# A nanobody against a MarR-type protein, one step at a time

Our starting design is a nanobody of 126 residues that sits with its CDR3 loop along a strand of its target, an HTH marR-type domain-containing protein from Actinomycetes.

Here is the target: MTSSASDGPSRRHWTFLTNHTHVLLCLTEGTESTVRELARRVDITERAVQMILADLVEEGYVTKTRVGRRNTYTVNPEGRLRHPLESHHTVGDLLAALR

And here is the starting nanobody: QVQLQESGGGLVQPGSSLRLSCAASGFLFDYIEMHWVRQAPGKGPEWVSIINPYSGFINYATSVKGRFSISRDNPSKTLYLQMNSLRPEDSAVYYCARPNLRPKEVDLNDLSLIYRGQGTQVTVSS

Every structure we discuss is a computed model, and every effect on binding is predicted rather than measured. Residues are numbered sequentially along each chain, not by an antibody scheme.

In CDR3, Lys104, Val106 and Leu108 pair their backbones with target Lys64 and Arg66, and Lys104 also forms a salt bridge with target Glu58. CDR1 lies over target Thr74 and Pro77, while CDR2 meets target Thr28 and Gly30, where a helix gives way to a loop. Each step alters the best design so far, which we call the baseline.

## F57Y and L108V

We begin with F57Y in CDR2 and L108V in CDR3, and together they score above the start. Phe57 rests on target Gly30, whereas Tyr57 meets target Thr31 and hydrogen-bonds to Arg70, plausibly through its added hydroxyl. Val108 keeps the backbone pairing with target Arg66 but shifts its packing from Thr65 to Val67. We cannot divide the credit, and both replacements enter the baseline.

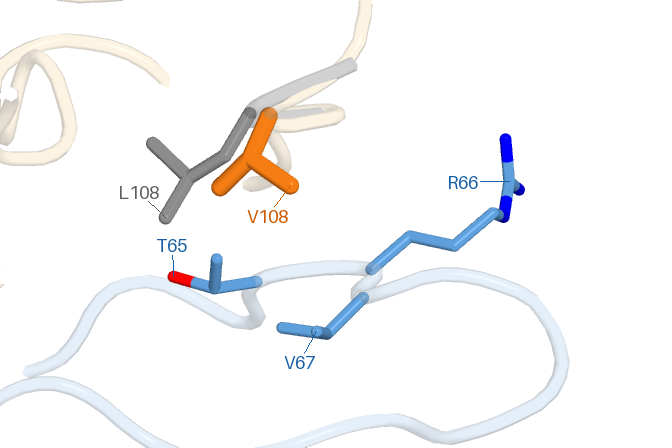
L108V is shown beside target Thr65, Arg66 and Val67, with the old side chain gray, the new one orange and the target's residues blue. Here and below, any dashes link polar atoms that lie close in one sampled model; a bond that most other predictions lack is treated as absent in the text.

## Y31F and I32N

In CDR1, Y31F with I32N scores about level with the baseline, which stays as it is. Without its hydroxyl, residue 31 loses a hydrogen bond to target Arg99 and trades Leu95 for Gly92 and Ala96. Both new side chains still touch target Pro77, which may be why the pair is tolerated.

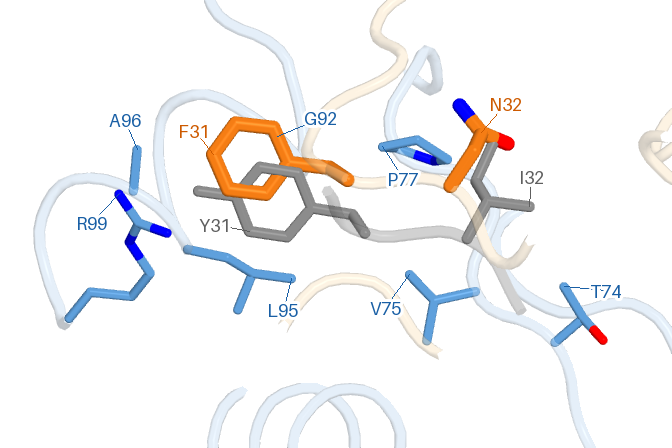
Y31F and I32N are shown with target residues including Pro77, Gly92, Ala96 and Arg99.

## G26N and V108E

With G26N in CDR1 and V108E in CDR3, the nanobody is predicted to bind far more weakly. It cannot be placed reliably on the target, so we have no new contacts to read. Gly26 has no lasting partner in the baseline, while Val108 lies against target Val67. A charge beside that nonpolar residue is a plausible culprit, though this step does not isolate it.

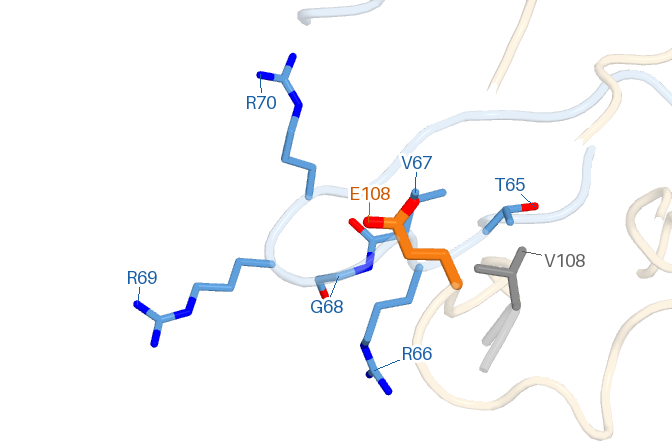
V108E is laid onto the earlier design's pose, beside target Thr65 through Arg70.

## Y54G

Next is Y54G in CDR2, which is predicted to bind more tightly. Tyr54 leans on target Arg99 and hydrogen-bonds to it, while Gly54 only grazes target Thr28 through Gly30. Meanwhile, binder Tyr31 gains contact with target Thr28 and a hydrogen bond to the Gly92 backbone. Removing the ring may let the neighboring loop settle better. We carry Gly54 forward.

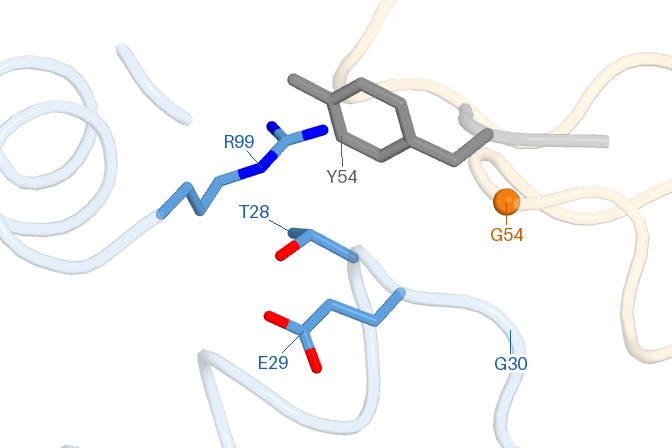
Y54G is shown with target Thr28, Glu29, Gly30 and Arg99.

## E105P

The CDR3 replacement E105P scores below the baseline. Glu105 lies against target Lys64, which proline hardly reaches. Binder Leu101 and Pro103 also lose their backbone hydrogen bonds to target Thr63, although binder Arg102 gains one. Proline's constrained backbone probably disturbs the loop's fit along the strand.

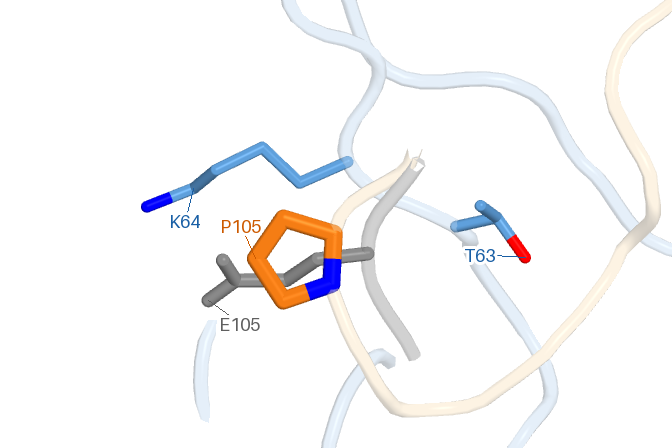
E105P appears beside target Thr63 and Lys64.

## N52S and L111E

Combining N52S in CDR2 with L111E in CDR3 gives far worse predicted binding. The hydrogen bond from residue 52 moves from the backbone of target Thr31 to that of Gly30, which also gains bonds with binder Gly56 and Tyr57. Residue 111 has no stable partner on the target in either form. These contacts do not explain the drop.

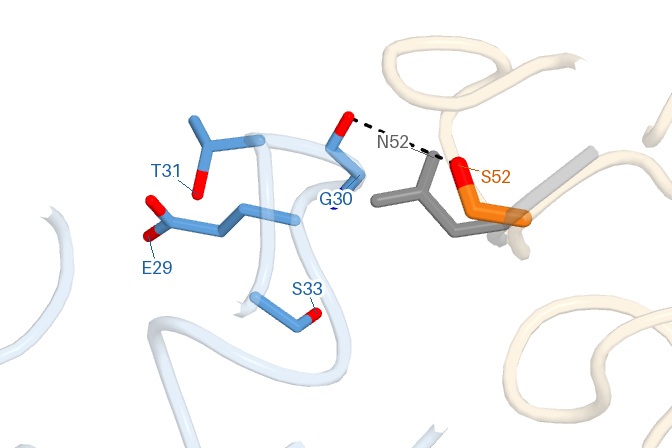
N52S appears with target Glu29, Gly30, Thr31 and Ser33.

## Y57K

Y57K, also in CDR2, is predicted to bind more weakly. In this baseline, Tyr57 touches target Glu32 and hydrogen-bonds to Arg70, while lysine meets only Thr31. The cost may come from losing the ring and its bond, or from putting a positive charge near that arginine.

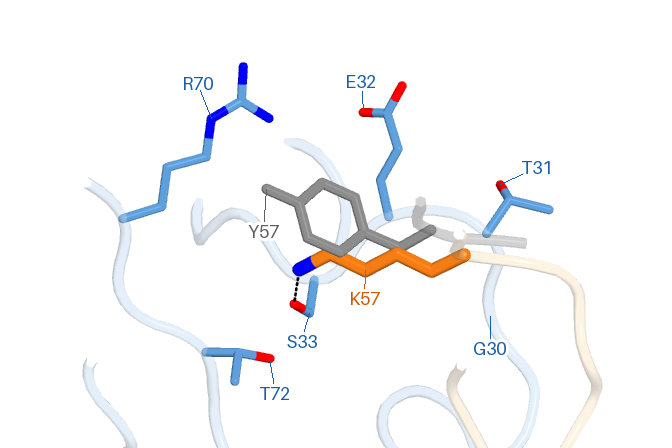
Y57K is shown with target Gly30 through Ser33, Arg70 and Thr72.

## Y31M

Back in CDR1, Y31M leaves predicted binding about the same, so we keep tyrosine. Methionine gives up the hydrogen bond to the target's Gly92 backbone, but still covers Thr28, Pro77, Leu95 and Arg99, and adds packing against Gly92 and Ala96. A long nonpolar side chain apparently serves as well as a ring here.

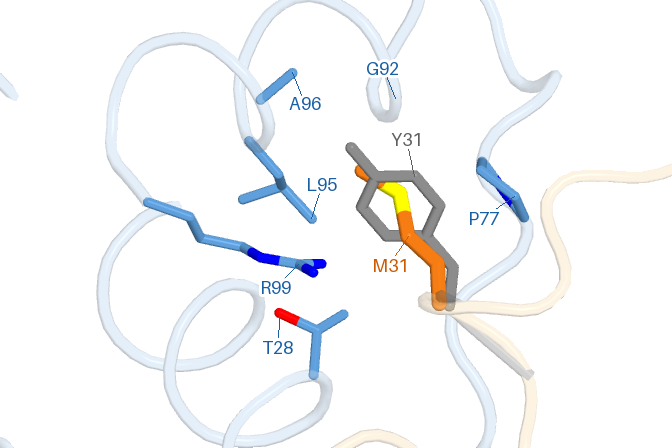
Y31M is shown among target Thr28, Pro77, Gly92, Leu95, Ala96 and Arg99.

## E33H

Two residues along, E33H scores far above the baseline. Glu33 hydrogen-bonds to target Thr65, Thr72 and Thr74, whereas histidine simply rests against Thr74. Elsewhere, binder Asn52 gains bonds to the backbone of target Leu27 and Gly30, and binder Gly54 pairs with the backbone of target Thr28.

Why might giving up hydrogen bonds help? Taking a carboxylate out of water is costly, and neutral threonines may not repay that cost. The reseating of CDR2 could contribute too. His33 joins the baseline.

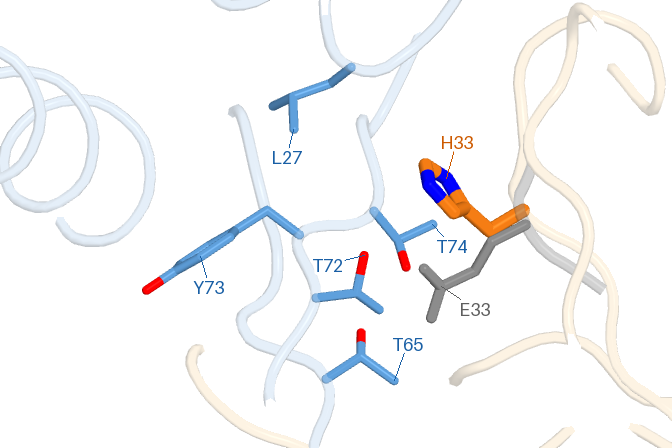
E33H is shown with target Leu27, Thr65, Thr72, Tyr73 and Thr74.

## P53H

With P53H in CDR2, predicted binding is much weaker. Histidine keeps proline's contact with target Thr28 and adds a hydrogen bond to its backbone. However, binder Asn52 loses its bond to target Leu27, and binder Ile50 and Tyr57 lose packing. Proline may be holding the loop in a useful shape.

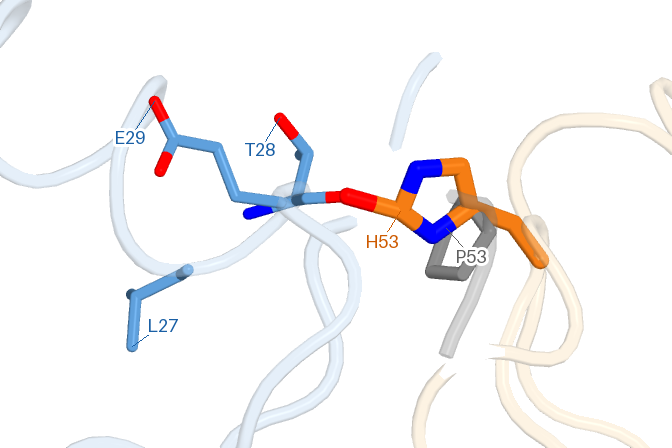
P53H appears beside target Leu27, Thr28 and Glu29.

## L101K

L101K in CDR3 is predicted to bind far worse. Leu101 lies across target Thr74 and Asn76, with its backbone bonded to Thr63, and lysine maintains none of this. A new salt bridge between binder Arg98 and target Glu78 does not compensate. This patch seems to prefer nonpolar packing to a flexible, charged chain.

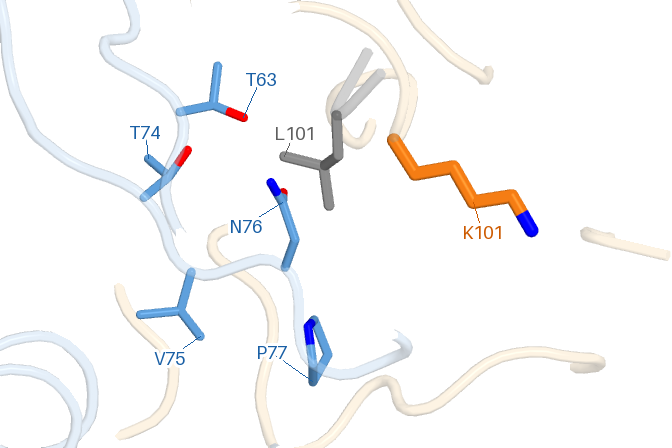
L101K is shown with target Thr63 and Thr74 through Pro77.

## H33S and H35I

The CDR1 pair H33S and H35I scores below the baseline. Serine only skims target Tyr73 and Thr74, where His33 sits against Thr74. Isoleucine loses the light contact that His35 makes with target Thr65 and Val67. Both may leave the strand surface less well covered, and either could be responsible.

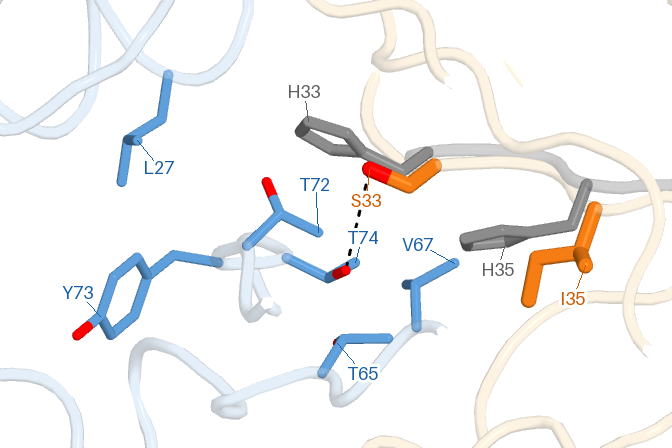
H33S and H35I appear with target residues including Thr65, Val67, Tyr73 and Thr74.

## Y31V and N100H

Now take Y31V in CDR1 with N100H in CDR3, a variant that scores far below the baseline. Valine still touches target Pro77 but no longer reaches Leu95 or Arg99. Residue 100 just brushes target Thr63 either way. Lost reach at binder position 31 is a reasonable explanation, although we cannot clear the histidine.

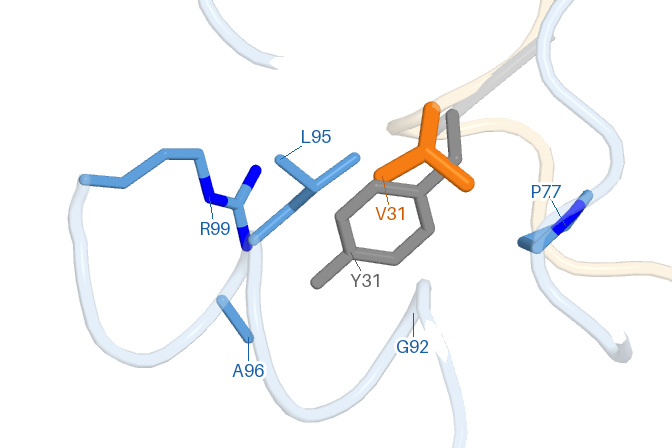
Y31V is shown with target Pro77, Gly92, Leu95, Ala96 and Arg99.

## D30N

D30N in CDR1 scores on a par with the baseline and is not carried forward. Aspartate and asparagine both make only glancing contact with target Arg99, so the negative charge seems to contribute little here.

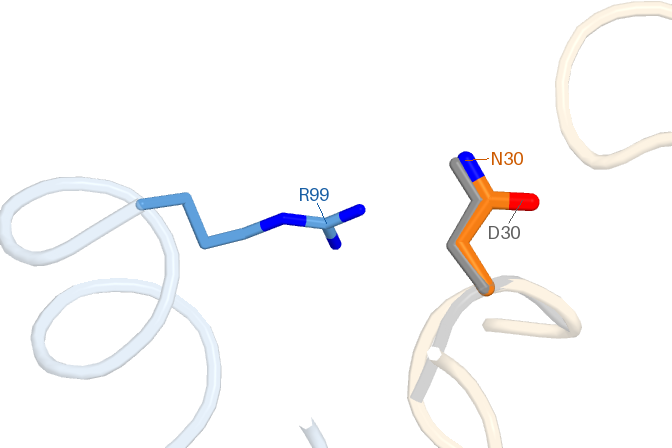
D30N appears beside target Arg99.

## P99Q

In CDR3, P99Q is predicted to bind worse. Binder Pro99 nestles against target Thr65 and Thr74, and glutamine exchanges that packing for a hydrogen bond to Thr65. Binder Asn52 also loses its bonds to target Leu27 and Gly30, suggesting that the disturbance spreads to CDR2.

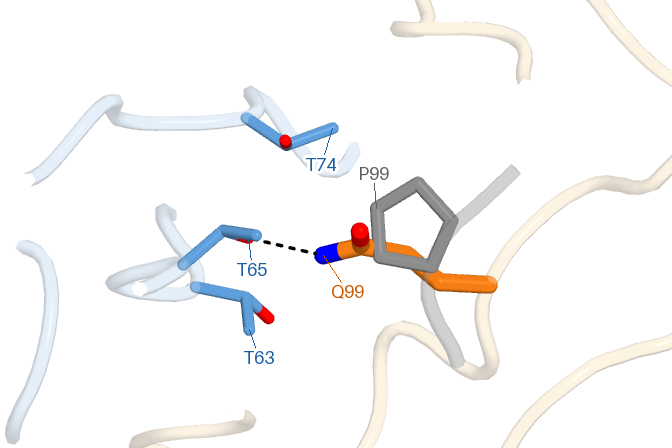
P99Q is shown with target Thr63, Thr65 and Thr74.

## I32Y

The CDR1 replacement I32Y is predicted to bind much more weakly. Both side chains touch target Pro77, so the direct contact does not explain it. Binder Leu28 loses its own contact with that proline, and binder Ile50 leaves target Thr72. Perhaps the larger ring displaces its neighbors.

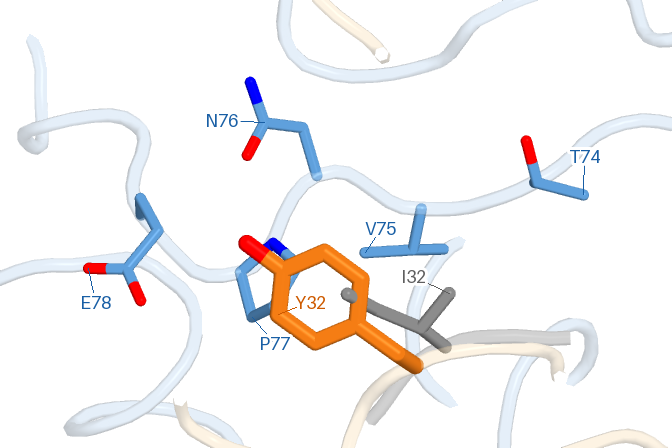
I32Y appears with target Thr74 through Glu78.

## K104W

K104W in CDR3 scores far below the baseline. Tryptophan preserves the contact with target Val57 and the backbone pairing with Lys64, but loses both packing and the salt bridge at Glu58. That charge pair probably matters, since a new bridge from binder Glu105 to target Arg66 does not rescue the variant.

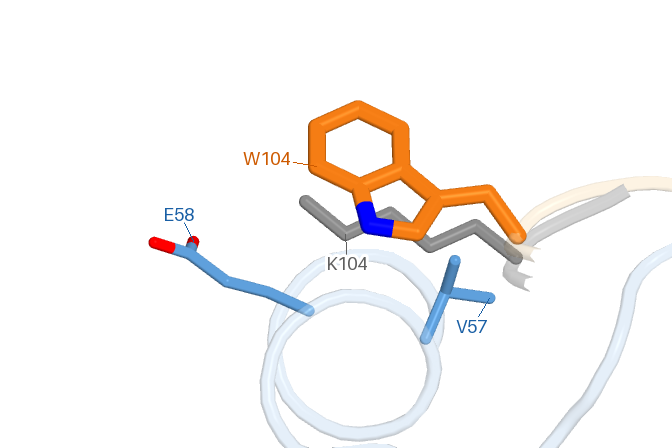
K104W is shown beside target Val57 and Glu58.

## P99T

With P99T in CDR3, the design is predicted to bind far worse. Threonine retains proline's contact with target Thr65 but not with Thr74, and binder Leu101 loses its backbone bond to target Thr63. Similar size is apparently not enough, and proline's ring may both fill this spot and shape the loop.

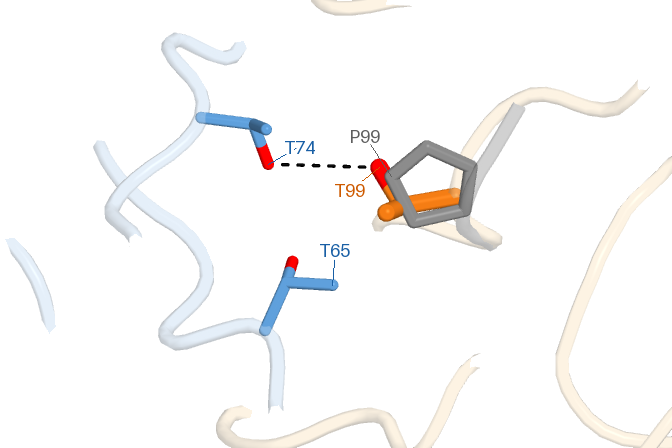
P99T appears with target Thr65 and Thr74.

## Y31Q and P99Y

Together, Y31Q in CDR1 and P99Y in CDR3 score far below the baseline. Gln31 keeps target Pro77 and bonds to the Gly92 backbone, but leaves Leu95 and Arg99. Binder Tyr99 loses proline's hold on target Thr65 and Thr74 and finds no lasting substitute. Both losses fit earlier steps, though their shares are unknown.

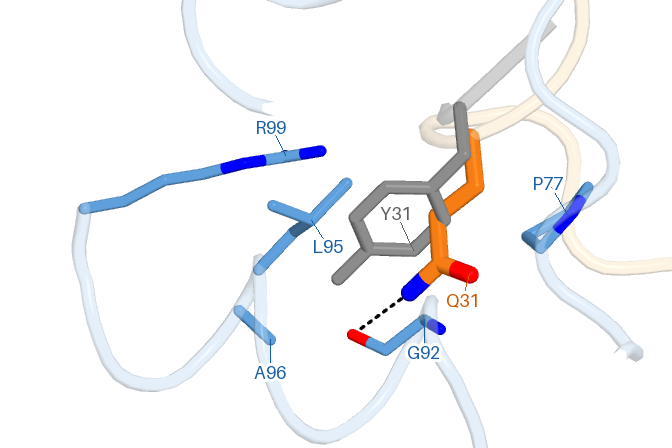
Y31Q is shown among target Pro77, Gly92, Leu95, Ala96 and Arg99.

## E33H, Y54G, F57Y and L108V together

The best design of the series carries E33H, Y54G, F57Y and L108V. It scores far above the start, and its interface is modelled with confidence.

Its sequence is: QVQLQESGGGLVQPGSSLRLSCAASGFLFDYIHMHWVRQAPGKGPEWVSIINPGSGYINYATSVKGRFSISRDNPSKTLYLQMNSLRPEDSAVYYCARPNLRPKEVDVNDLSLIYRGQGTQVTVSS

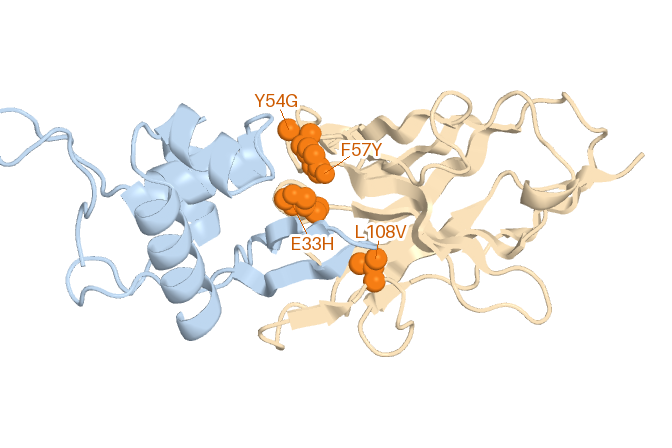
The whole final complex has the target in pale blue and the binder in pale orange, with side chains that differ from the start as orange spheres.

So what does this target want from a binder? The predictions favor a CDR3 whose backbone runs along target Thr63 through Arg66. They favor proline at binder position 99 and leucine at 101 against the threonine-rich strands, a positive side chain at 104 for target Glu58, and a nonpolar one at 108.

In CDR1, they favor histidine over glutamate at 33 and a large, mostly nonpolar residue at 31, where tyrosine and methionine score alike. In CDR2, they favor proline at 53, glycine at 54 and tyrosine over lysine at 57, with Asn52 bonding to the target's backbone.

The models argue against lysine at binder position 101, proline at 105, a bulky ring at 32 or 54, and disturbing the prolines at 53 and 99. Glutamate at 108 or 111 is also suspect, though each appears only in a paired replacement. Above all, they caution against trading loop shape or close packing for an extra hydrogen bond.